# Design review: a nanobody against a Burkholderiales DUF3617 family protein

Target sequence: MKITPLAALAMGIVLSSGASSQDSTRTKLAERHPLVGTWRIDIPELKCFEEYEIRPDGTKSSVSGAERNESEFAISPAPGGTGVYKWTDKITKTNGKPDCSGATATRGHVAVSYVRLHSSGKKFFLCRSEDMKSCFAEVQKVK

Starting nanobody: QVQLVESGGGLVQPGRSLRLSCAASGYTLSNYPVAWYRQAPGKQRELVASILTDGESFYADSVKGRFTISRDNGKNTVYLQMNSLKPEDTAVYYCNVPRFDYWGQGTQVTVSS

Predicted structure:
């Protein structure tokens, strides 16, 4: 049994080919956009949690264990038209400390993941592909 | 310690059924998406089926209509019901929790006349 780095998985994928050829173009969101806000994953098996603050200006803060990151994101509809969005995330700052899994982030790292917002508006799914076959997390809105 | 244990594999004739089980210890499967993968000799590991925390399920085209993934949260177990088995389904089947990249040791399924 091996433990996969959680920081890379929080808003991105543990990459077999991590670099995007695209410079990050930030997506601005409406203030009331369903993804704007604070979101949380509890990981009781590791006595840990992850939290994200997604902001209208296209920036995001992340907490995982001792790790503290800032990133810029772009979001676009996935080509399939299925209510899934492609999320591209670039780390702009990191404190270099371990996440819940003991891994550390690299400044400038770009990760791609896919997001489907649940109809409740209170959770979203994170997936490695647009077809939803490889989802790995459910993220809850903090009240 | 977190463990995943697959069971239910075996040798069967084409057209028959098997049910695979993935039991977890050290964590609660109902909180996470779960997937079944398979790997035939000399082939890459491929996704077979996956299930979200709300029960929504997804399948590879090659197994759609024949295989069903399900959960029993009371037993902390995920199942793969495999009907109408074909020789092409011969593989080692692995349970996977993608959130942590946890894998079981696998269970062999052999479909042979």
């Amino acid at each position: 049994m091996k433990i996969t780095p959680l920081a890379a998985l929080a808003m991105g994928i543990v990459l077999s080919s991590g670099a995007s050829s695209q410079d990050s173009t930030r997506t601005k969101l409406a203030e009331r956009h369903p993804l704007v806000g604070t979101w949380r994953i509890d990981i009781p098996e590791l006595k840990c949690f992850e939290e994200y603050e997604i902001r209208p200006d296209g920036t995001k803060s992340s907490v995982s264990g001792a790790e503290r990151n800032e990133s810029e994101f772009a979001i676009s509809p996935a080509p399939g038209g299925t209510g899934v969005y492609k999320w591209t995330d670039k780390i702009t700052k990191t404190n270099g400390k371990p996440d819940c899994s003991g891994a550390t982030a690299t400044r400038g790292h770009v990760a791609v993941s896919y997001v489907r917002l649940h109809s409740s508006g209170k959770k979203f799914f994170l997936c490695r592909s647009e077809d939803m076959k490889s989802c790995f997390a459910e993220v809850q809105k903090v009240k | 310690q977190v463990q995943l244990v697959e069971s239910g594999g075996g040798l069967v004739q084409p057209g028959r059924s098997l049910r695979l089980s993935c039991a977890a210890s050290g964590y609660t499967l109902s909180n996470y998406p779960v997937a079944w993968y398979r790997q035939a000799p000399g082939k890459q590991r491929e996704l077979v089926a996956s299930i979200l925390t709300d029960g929504e399920s997804f399948y590879a085209d090659s197994v759609k209509g024949r295989f069903t993934i399900s959960r029993d949260n009371g037993k902390n177990t995920v199942y793969l019901q495999m009907n109408s088995l074909k020789p092409e389904d011969t593989a080692v089947y692995y349970c996977n929790v993608p959130r942590f990249d946890y894998w079981g040791q696998g269970t062999q399924v052999t479909v042979s006349s």

The site on this DUF3617 family protein centred on target residues M132 to E138, a loop running into a strand, together with nearby F125 and a helical patch around E45. In the starting binder, CDR1 met target E45 and laid P33 against target C135, F136 and A137. CDR2 reached target R116, F125, M132, K133, C135 and E138, while CDR3 touched target I43, E50, R128, F136 and A137.

All structures and binding effects described here were computed, not measured. Residues are numbered sequentially along each chain, without an antibody numbering scheme. Every swap was made in the binder, and each round was compared with the parent sequence, meaning the best design up to that point.

## 1. S50E and L52Q

Introducing S50E and L52Q into CDR2 was predicted to lower binding sharply. In the parent, S50 hydrogen-bonded to the backbone of target K133, and L52 rested against target F125 and C135. The variant could not be placed reliably on the target. A bulky charge at 50 or lost hydrophobic packing at 52 could have been responsible, and neither swap was kept.

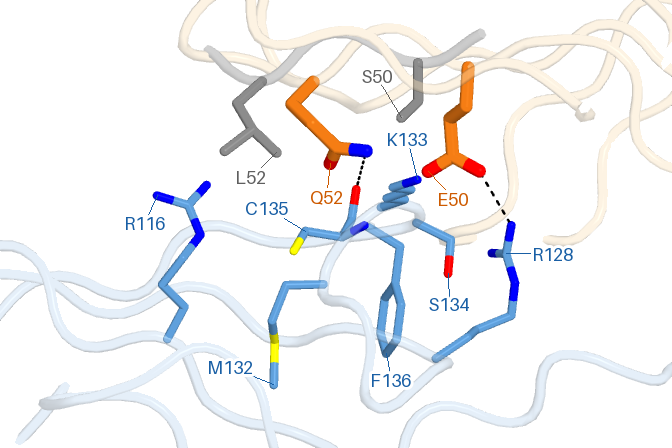
S50E and L52Q near target K133, C135 and F136, with old side chains in gray, new ones in orange and target residues in blue. Each close-up shows one of several predicted models, with close polar atoms joined by dashes; a bond that most other predictions lack is treated as absent in the text.

## 2. T53Y

T53Y probably left the binder holding the target far less tightly, according to the prediction. The CDR2 threonine had packed against target E138 and hydrogen-bonded to it. No dependable binding arrangement emerged with tyrosine, possibly because its ring was too large for the space. The parent sequence stood.

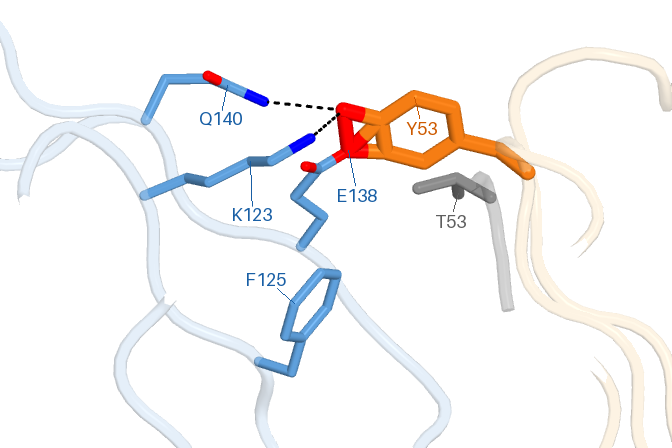
T53Y beside target K123, F125, E138 and Q140.

## 3. D101E and Y102T

Per the model, D101E with Y102T probably boosted affinity. In CDR3, D101 had only grazed target K2 and T4, whereas the longer E101 lay against K2 and formed a salt bridge with it. Y102 had made no lasting contact, and T102 just brushed target M1. Binder F100 also picked up target I3.

Closer engagement of the target's N-terminus may explain the gain, though neither swap was tested alone. Both entered the parent sequence.

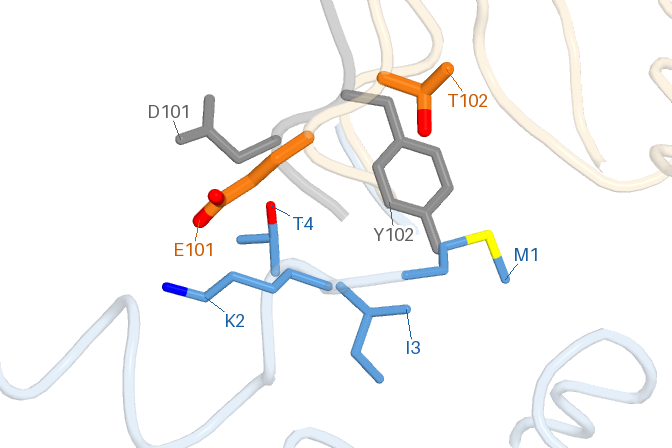
D101E and Y102T with target M1, K2, I3 and T4.

## 4. T53S

Introducing T53S was predicted to raise binding. Serine kept the hydrogen bond to target E138, added one to target K123, and also bonded to E138 through its own backbone. Binder P33 gained packing against target E138, while binder E101 stopped packing against target K2. Removing threonine's methyl group plausibly let CDR2 settle more comfortably against the strand. The swap was carried forward.

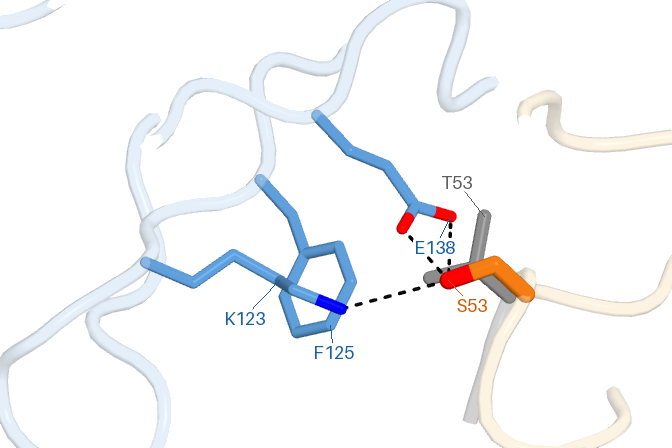
T53S among target K123, F125 and E138.

## 5. S53R

In the model, S53R probably made the binder's grip much looser, and it was dropped. Arginine kept the backbone hydrogen bond to target E138 and leaned on that residue, but lost serine's side-chain bonds. Elsewhere in CDR2, L52 came off target C135 and Y59 lost its backbone bond to target K133. This suggested that a long side chain disturbed the whole loop, perhaps aggravated by placing a positive charge near target K123.

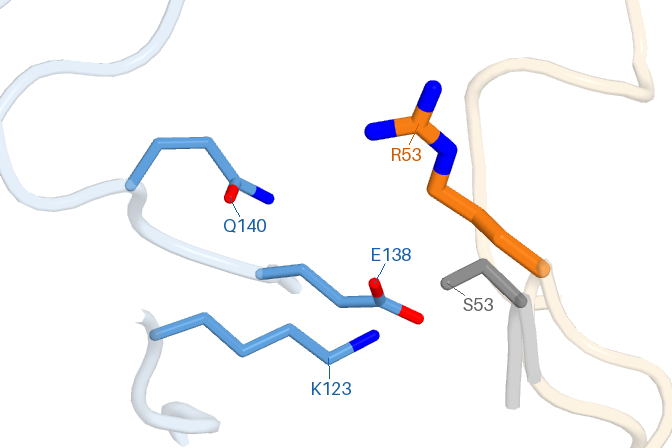
S53R next to target K123, E138 and Q140.

## 6. S53I

Per the model, S53I probably lowered affinity a great deal. Like arginine, isoleucine packed against target E138 and kept the backbone bond, while giving up serine's side-chain bonds. Binder L52 again lost target C135, Y59 its bond to target K133, and P33 its packing against target E138. A new salt bridge from binder D54 to target K123 did not compensate. Similar damage from an uncharged residue pointed to bulk as the shared problem, and S53 stayed.

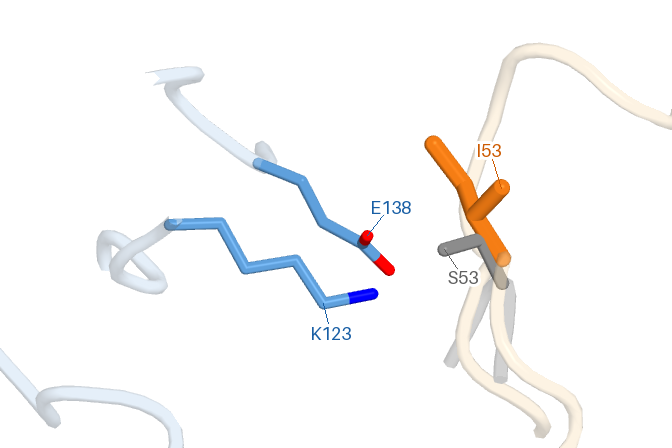
S53I with target K123 and E138.

## 7. P33F

Introducing P33F was expected to weaken binding severely. The CDR1 proline sat against target C135, F136 and E138, in the middle of the site, and the phenylalanine variant gave no trustworthy complex. Proline offers a compact nonpolar surface and restrains the backbone, and either property may have mattered. The parent sequence was unchanged.

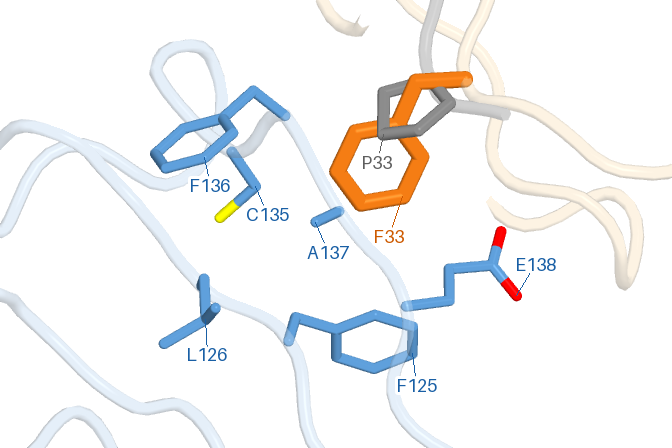
P33F facing target F125 and C135 through E138.

## 8. R99L

R99L probably left the binder attached more tightly, the prediction indicated. In CDR3, R99 had formed a salt bridge with target E50 and lain against target I41 and A137. Leucine exchanged these for packing against target I3, and binder P33 regained target A137.

These largely nonpolar surroundings may suit leucine better, since a salt bridge does not always repay the cost of stripping water from a charge. L99 joined the parent sequence.

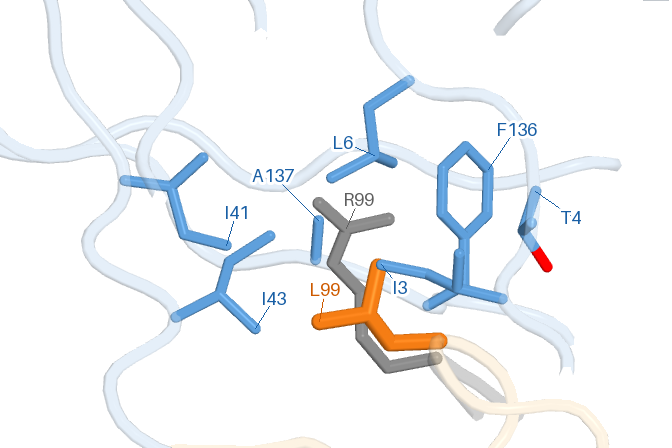
R99L amid target I3, I41, I43, F136 and A137.

## 9. G26R

Per the model, G26R probably did not alter affinity appreciably. Glycine at this CDR1 position made only glancing contact with target E45, and arginine did no more, forming no salt bridge despite its opposite charge. The side chain likely remained in solvent at the rim of the interface. The swap was not adopted.

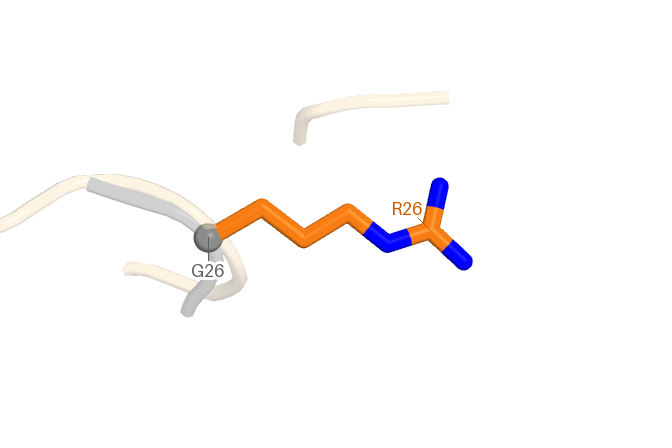
G26R, with no target residue near enough to be drawn.

## 10. P33A and F58Y

Introducing P33A and F58Y was predicted to cut binding heavily, and both were discarded. P33 had covered target C135 through E138, while alanine only skimmed C135 and E138. In CDR2, Y58 lay against target M132 and K133 just as phenylalanine had, and in CDR3, E101 gained a backbone-to-backbone hydrogen bond with target K2. The lost packing made P33A the likelier cause, although a cost from tyrosine's hydroxyl could not be excluded.

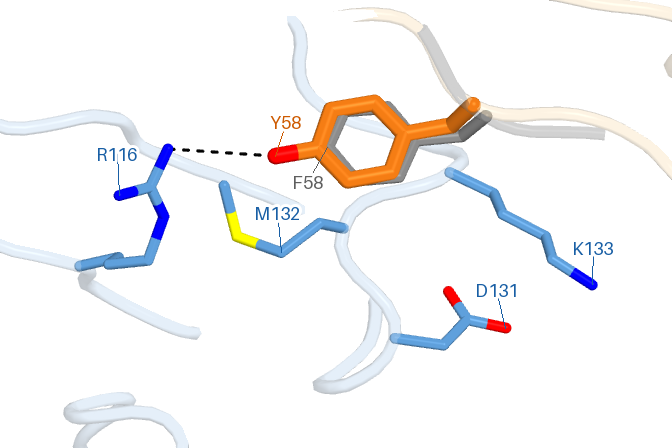
F58Y near target R116, D131, M132 and K133.

## 11. P33F alongside L99

Tried again in a parent that now carried L99, P33F probably left modelled binding much weaker. This time a complex was obtained, with the ring covering proline's partners, target C135 through E138, and also reaching target F125. Binder L99 gained a backbone bond to target T4.

However, binder S50 and Y59 lost their hydrogen bonds to target K133, and L52 lost target C135. The larger ring seemed to make room for itself at CDR2's expense, and proline was retained.

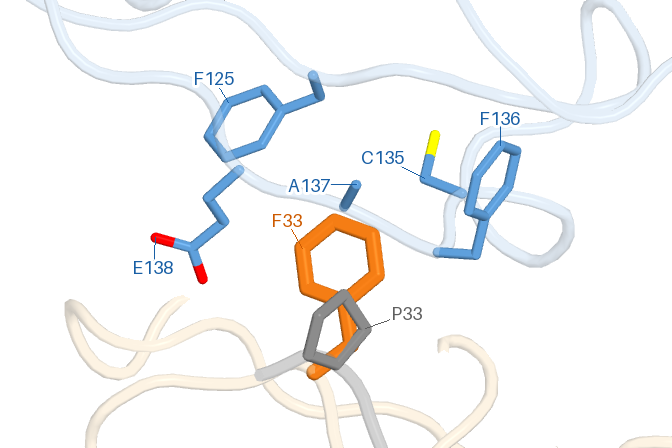
P33F against target F125, C135, F136, A137 and E138.

## 12. P33R

Per the model, P33R probably reduced affinity steeply. Proline had fitted against target C135 through E138, but the arginine variant found no convincing position, so its contacts could not be assessed. A long, charged side chain presumably suited this close, mostly nonpolar spot poorly, even with target E138 nearby. The parent sequence stood.

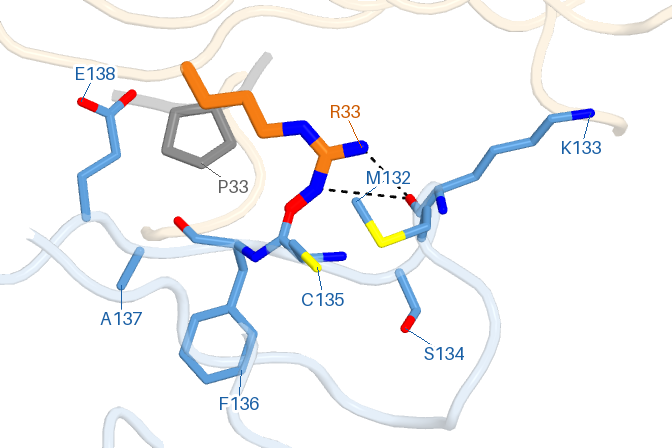
P33R along the target stretch from M132 to E138.

## 13. Y32D

Introducing Y32D was predicted to lower binding, and the swap was set aside. The CDR1 tyrosine had both packed against target E45 and hydrogen-bonded to it, whereas aspartate merely grazed target E138. The binder shifted: Y27 moved from target E45 to P44, F100 traded target I43 and L46 for P44, and L99 picked up target I41. A short acidic residue was likely a poor partner for these glutamates, lacking tyrosine's reach and sharing their charge.

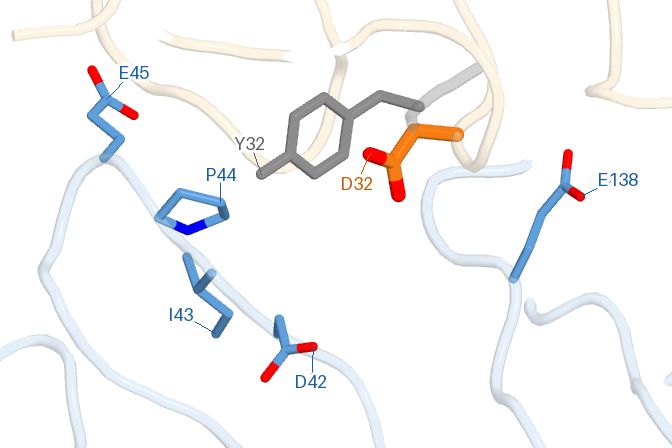
Y32D with target I43, P44, E45 and E138.

## 14. F100L

By the prediction, F100L probably left the binder holding on about as tightly. In CDR3, F100 had spanned target M1, I3, I43, E45 and L46. Leucine kept only E45 and L46, and binder E101 lost its packing against target T4. The contacts did not explain why this cost so little, though a hydrophobic side chain against the helix may have been enough. The parent kept F100.

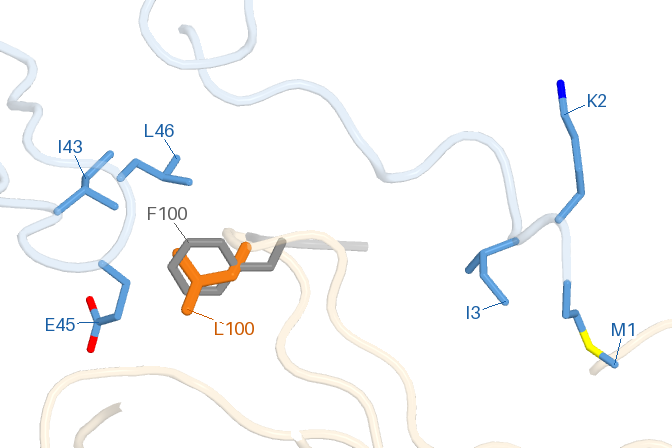
F100L among target M1, I3, I43, E45 and L46.

## 15. G26H and F100K

Per the model, G26H with F100K probably lowered affinity, and neither was kept. H26 lost even glycine's faint touch on target E45. K100 lay against target I3 and E45 without forming a salt bridge, and gave up target M1, I43 and L46. Binder E101 again lost its packing against target T4.

Since position 26 had tolerated arginine and position 100 leucine, a charge in the hydrophobic patch around 100 was the more plausible cause, though it was not isolated.

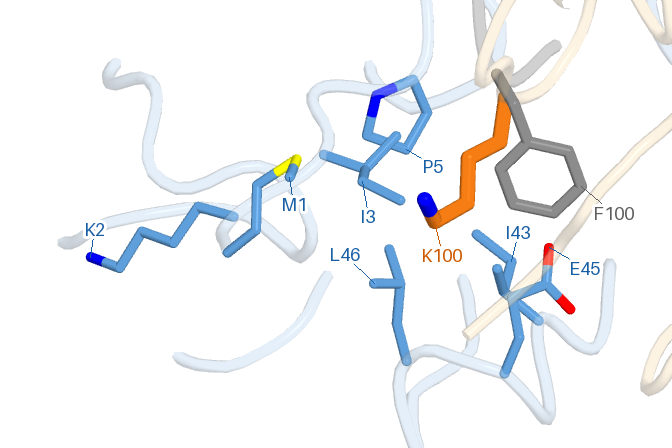
F100K beside target M1, I3, I43, E45 and L46.

## 16. S53G

Introducing S53G was predicted to leave binding essentially intact. Glycine lost the side-chain hydrogen bonds to target K123 and E138 but preserved the backbone bond to E138. Serine's earlier advantage over threonine therefore seemed to owe more to its smaller size than to its hydroxyl, a reading that also fitted tyrosine, arginine and isoleucine. Serine remained in the parent sequence.

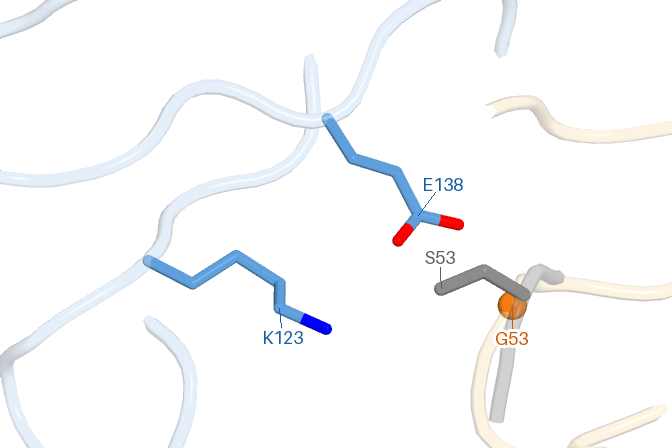
S53G next to target K123 and E138.

## 17. P98L and L99S

Together, P98L and L99S probably loosened computed binding greatly. In CDR3, L98 kept proline's contact with target F136 and added target S134, while S99 replaced packing against target I3 with a hydrogen bond to the F136 backbone. Binder P33 lost target A137, and F100 lost target I43 and L46. Removing proline's rigidity, leucine's nonpolar surface, or both may have unsettled the loop. Neither swap was carried forward.

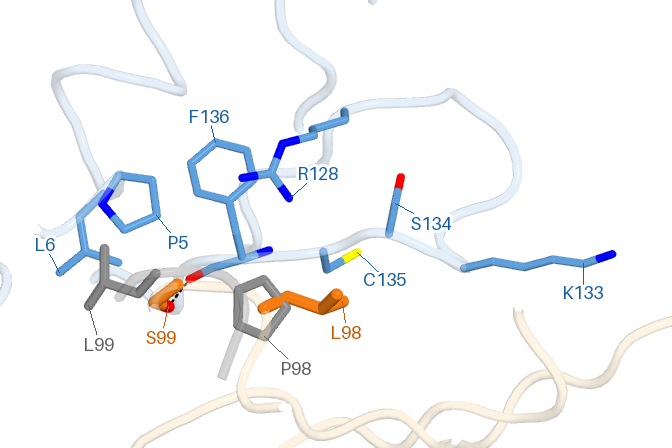
P98L and L99S near target L6, R128, S134 and F136.

## 18. T28S and P33D

Per the model, T28S with P33D probably caused a large drop in affinity, and the pair was rejected. In CDR1, T28 had bonded to target E45 through its backbone, and P33 had lain across target C135 through E138. The variant yielded no reliable complex. Serine could in principle keep a backbone bond, so suspicion fell mainly on aspartate, in line with the other replacements of P33.

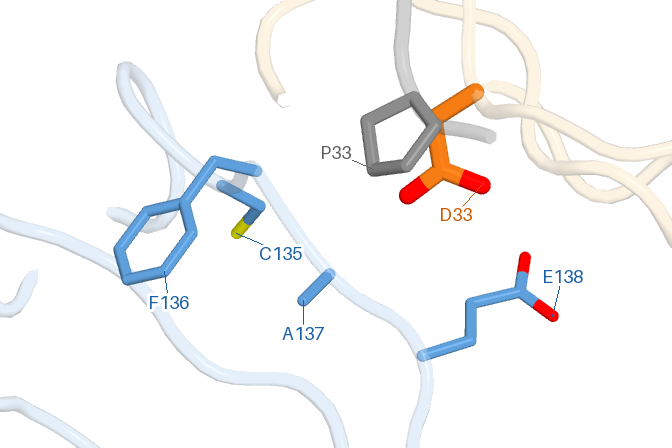
P33D facing target C135, F136, A137 and E138.

## The resulting design

The best design was the parent sequence established in round 8, carrying T53S, R99L, D101E and Y102T. It was predicted to bind far better than the starting nanobody, and its interface was modelled with confidence.

Final nanobody: QVQLVESGGGLVQPGRSLRLSCAASGYTLSNYPVAWYRQAPGKQRELVASILSDGESFYADSVKGRFTISRDNGKNTVYLQMNSLKPEDTAVYYCNVPLFETWGQGTQVTVSS

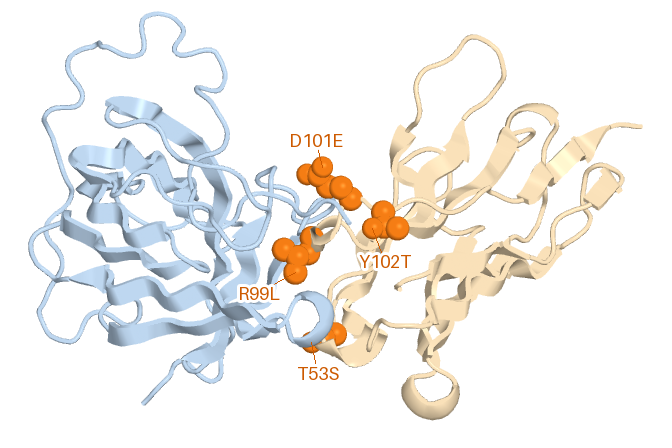
The whole final complex, with the target in pale blue, the binder in pale orange and the side chains that differ from the start as orange spheres.

## What this target wants from a binder

At the centre, the predictions favored proline at binder position 33, lying against target C135 through E138. Every variant that replaced it fared far worse, whether alone or paired with another swap.

In CDR2, they favored a small residue at 53, serine or glycine, with its backbone bonded to target E138. The best design also kept L52 against target F125 and C135, E56 paired with target R116, and S50, F58 and Y59 gathered around target K133. Bulk at 33 or 53 repeatedly disturbed parts of this network.

At the target's helix, the predictions preferred binder Y32 against E45 and a hydrophobic residue at 100, either phenylalanine or leucine. They preferred leucine to arginine at 99, facing target I3, with P98 retained against target F136. Binder E101 and T102 helped as a pair, with E101 finally contacting target T4, while position 26 offered no gain.

The changes to avoid, on these predictions, were replacing P33, enlarging residue 53, putting an acid at 32 and probably putting a charge at 100. The pairs S50E with L52Q and P98L with L99S were also strongly disfavored.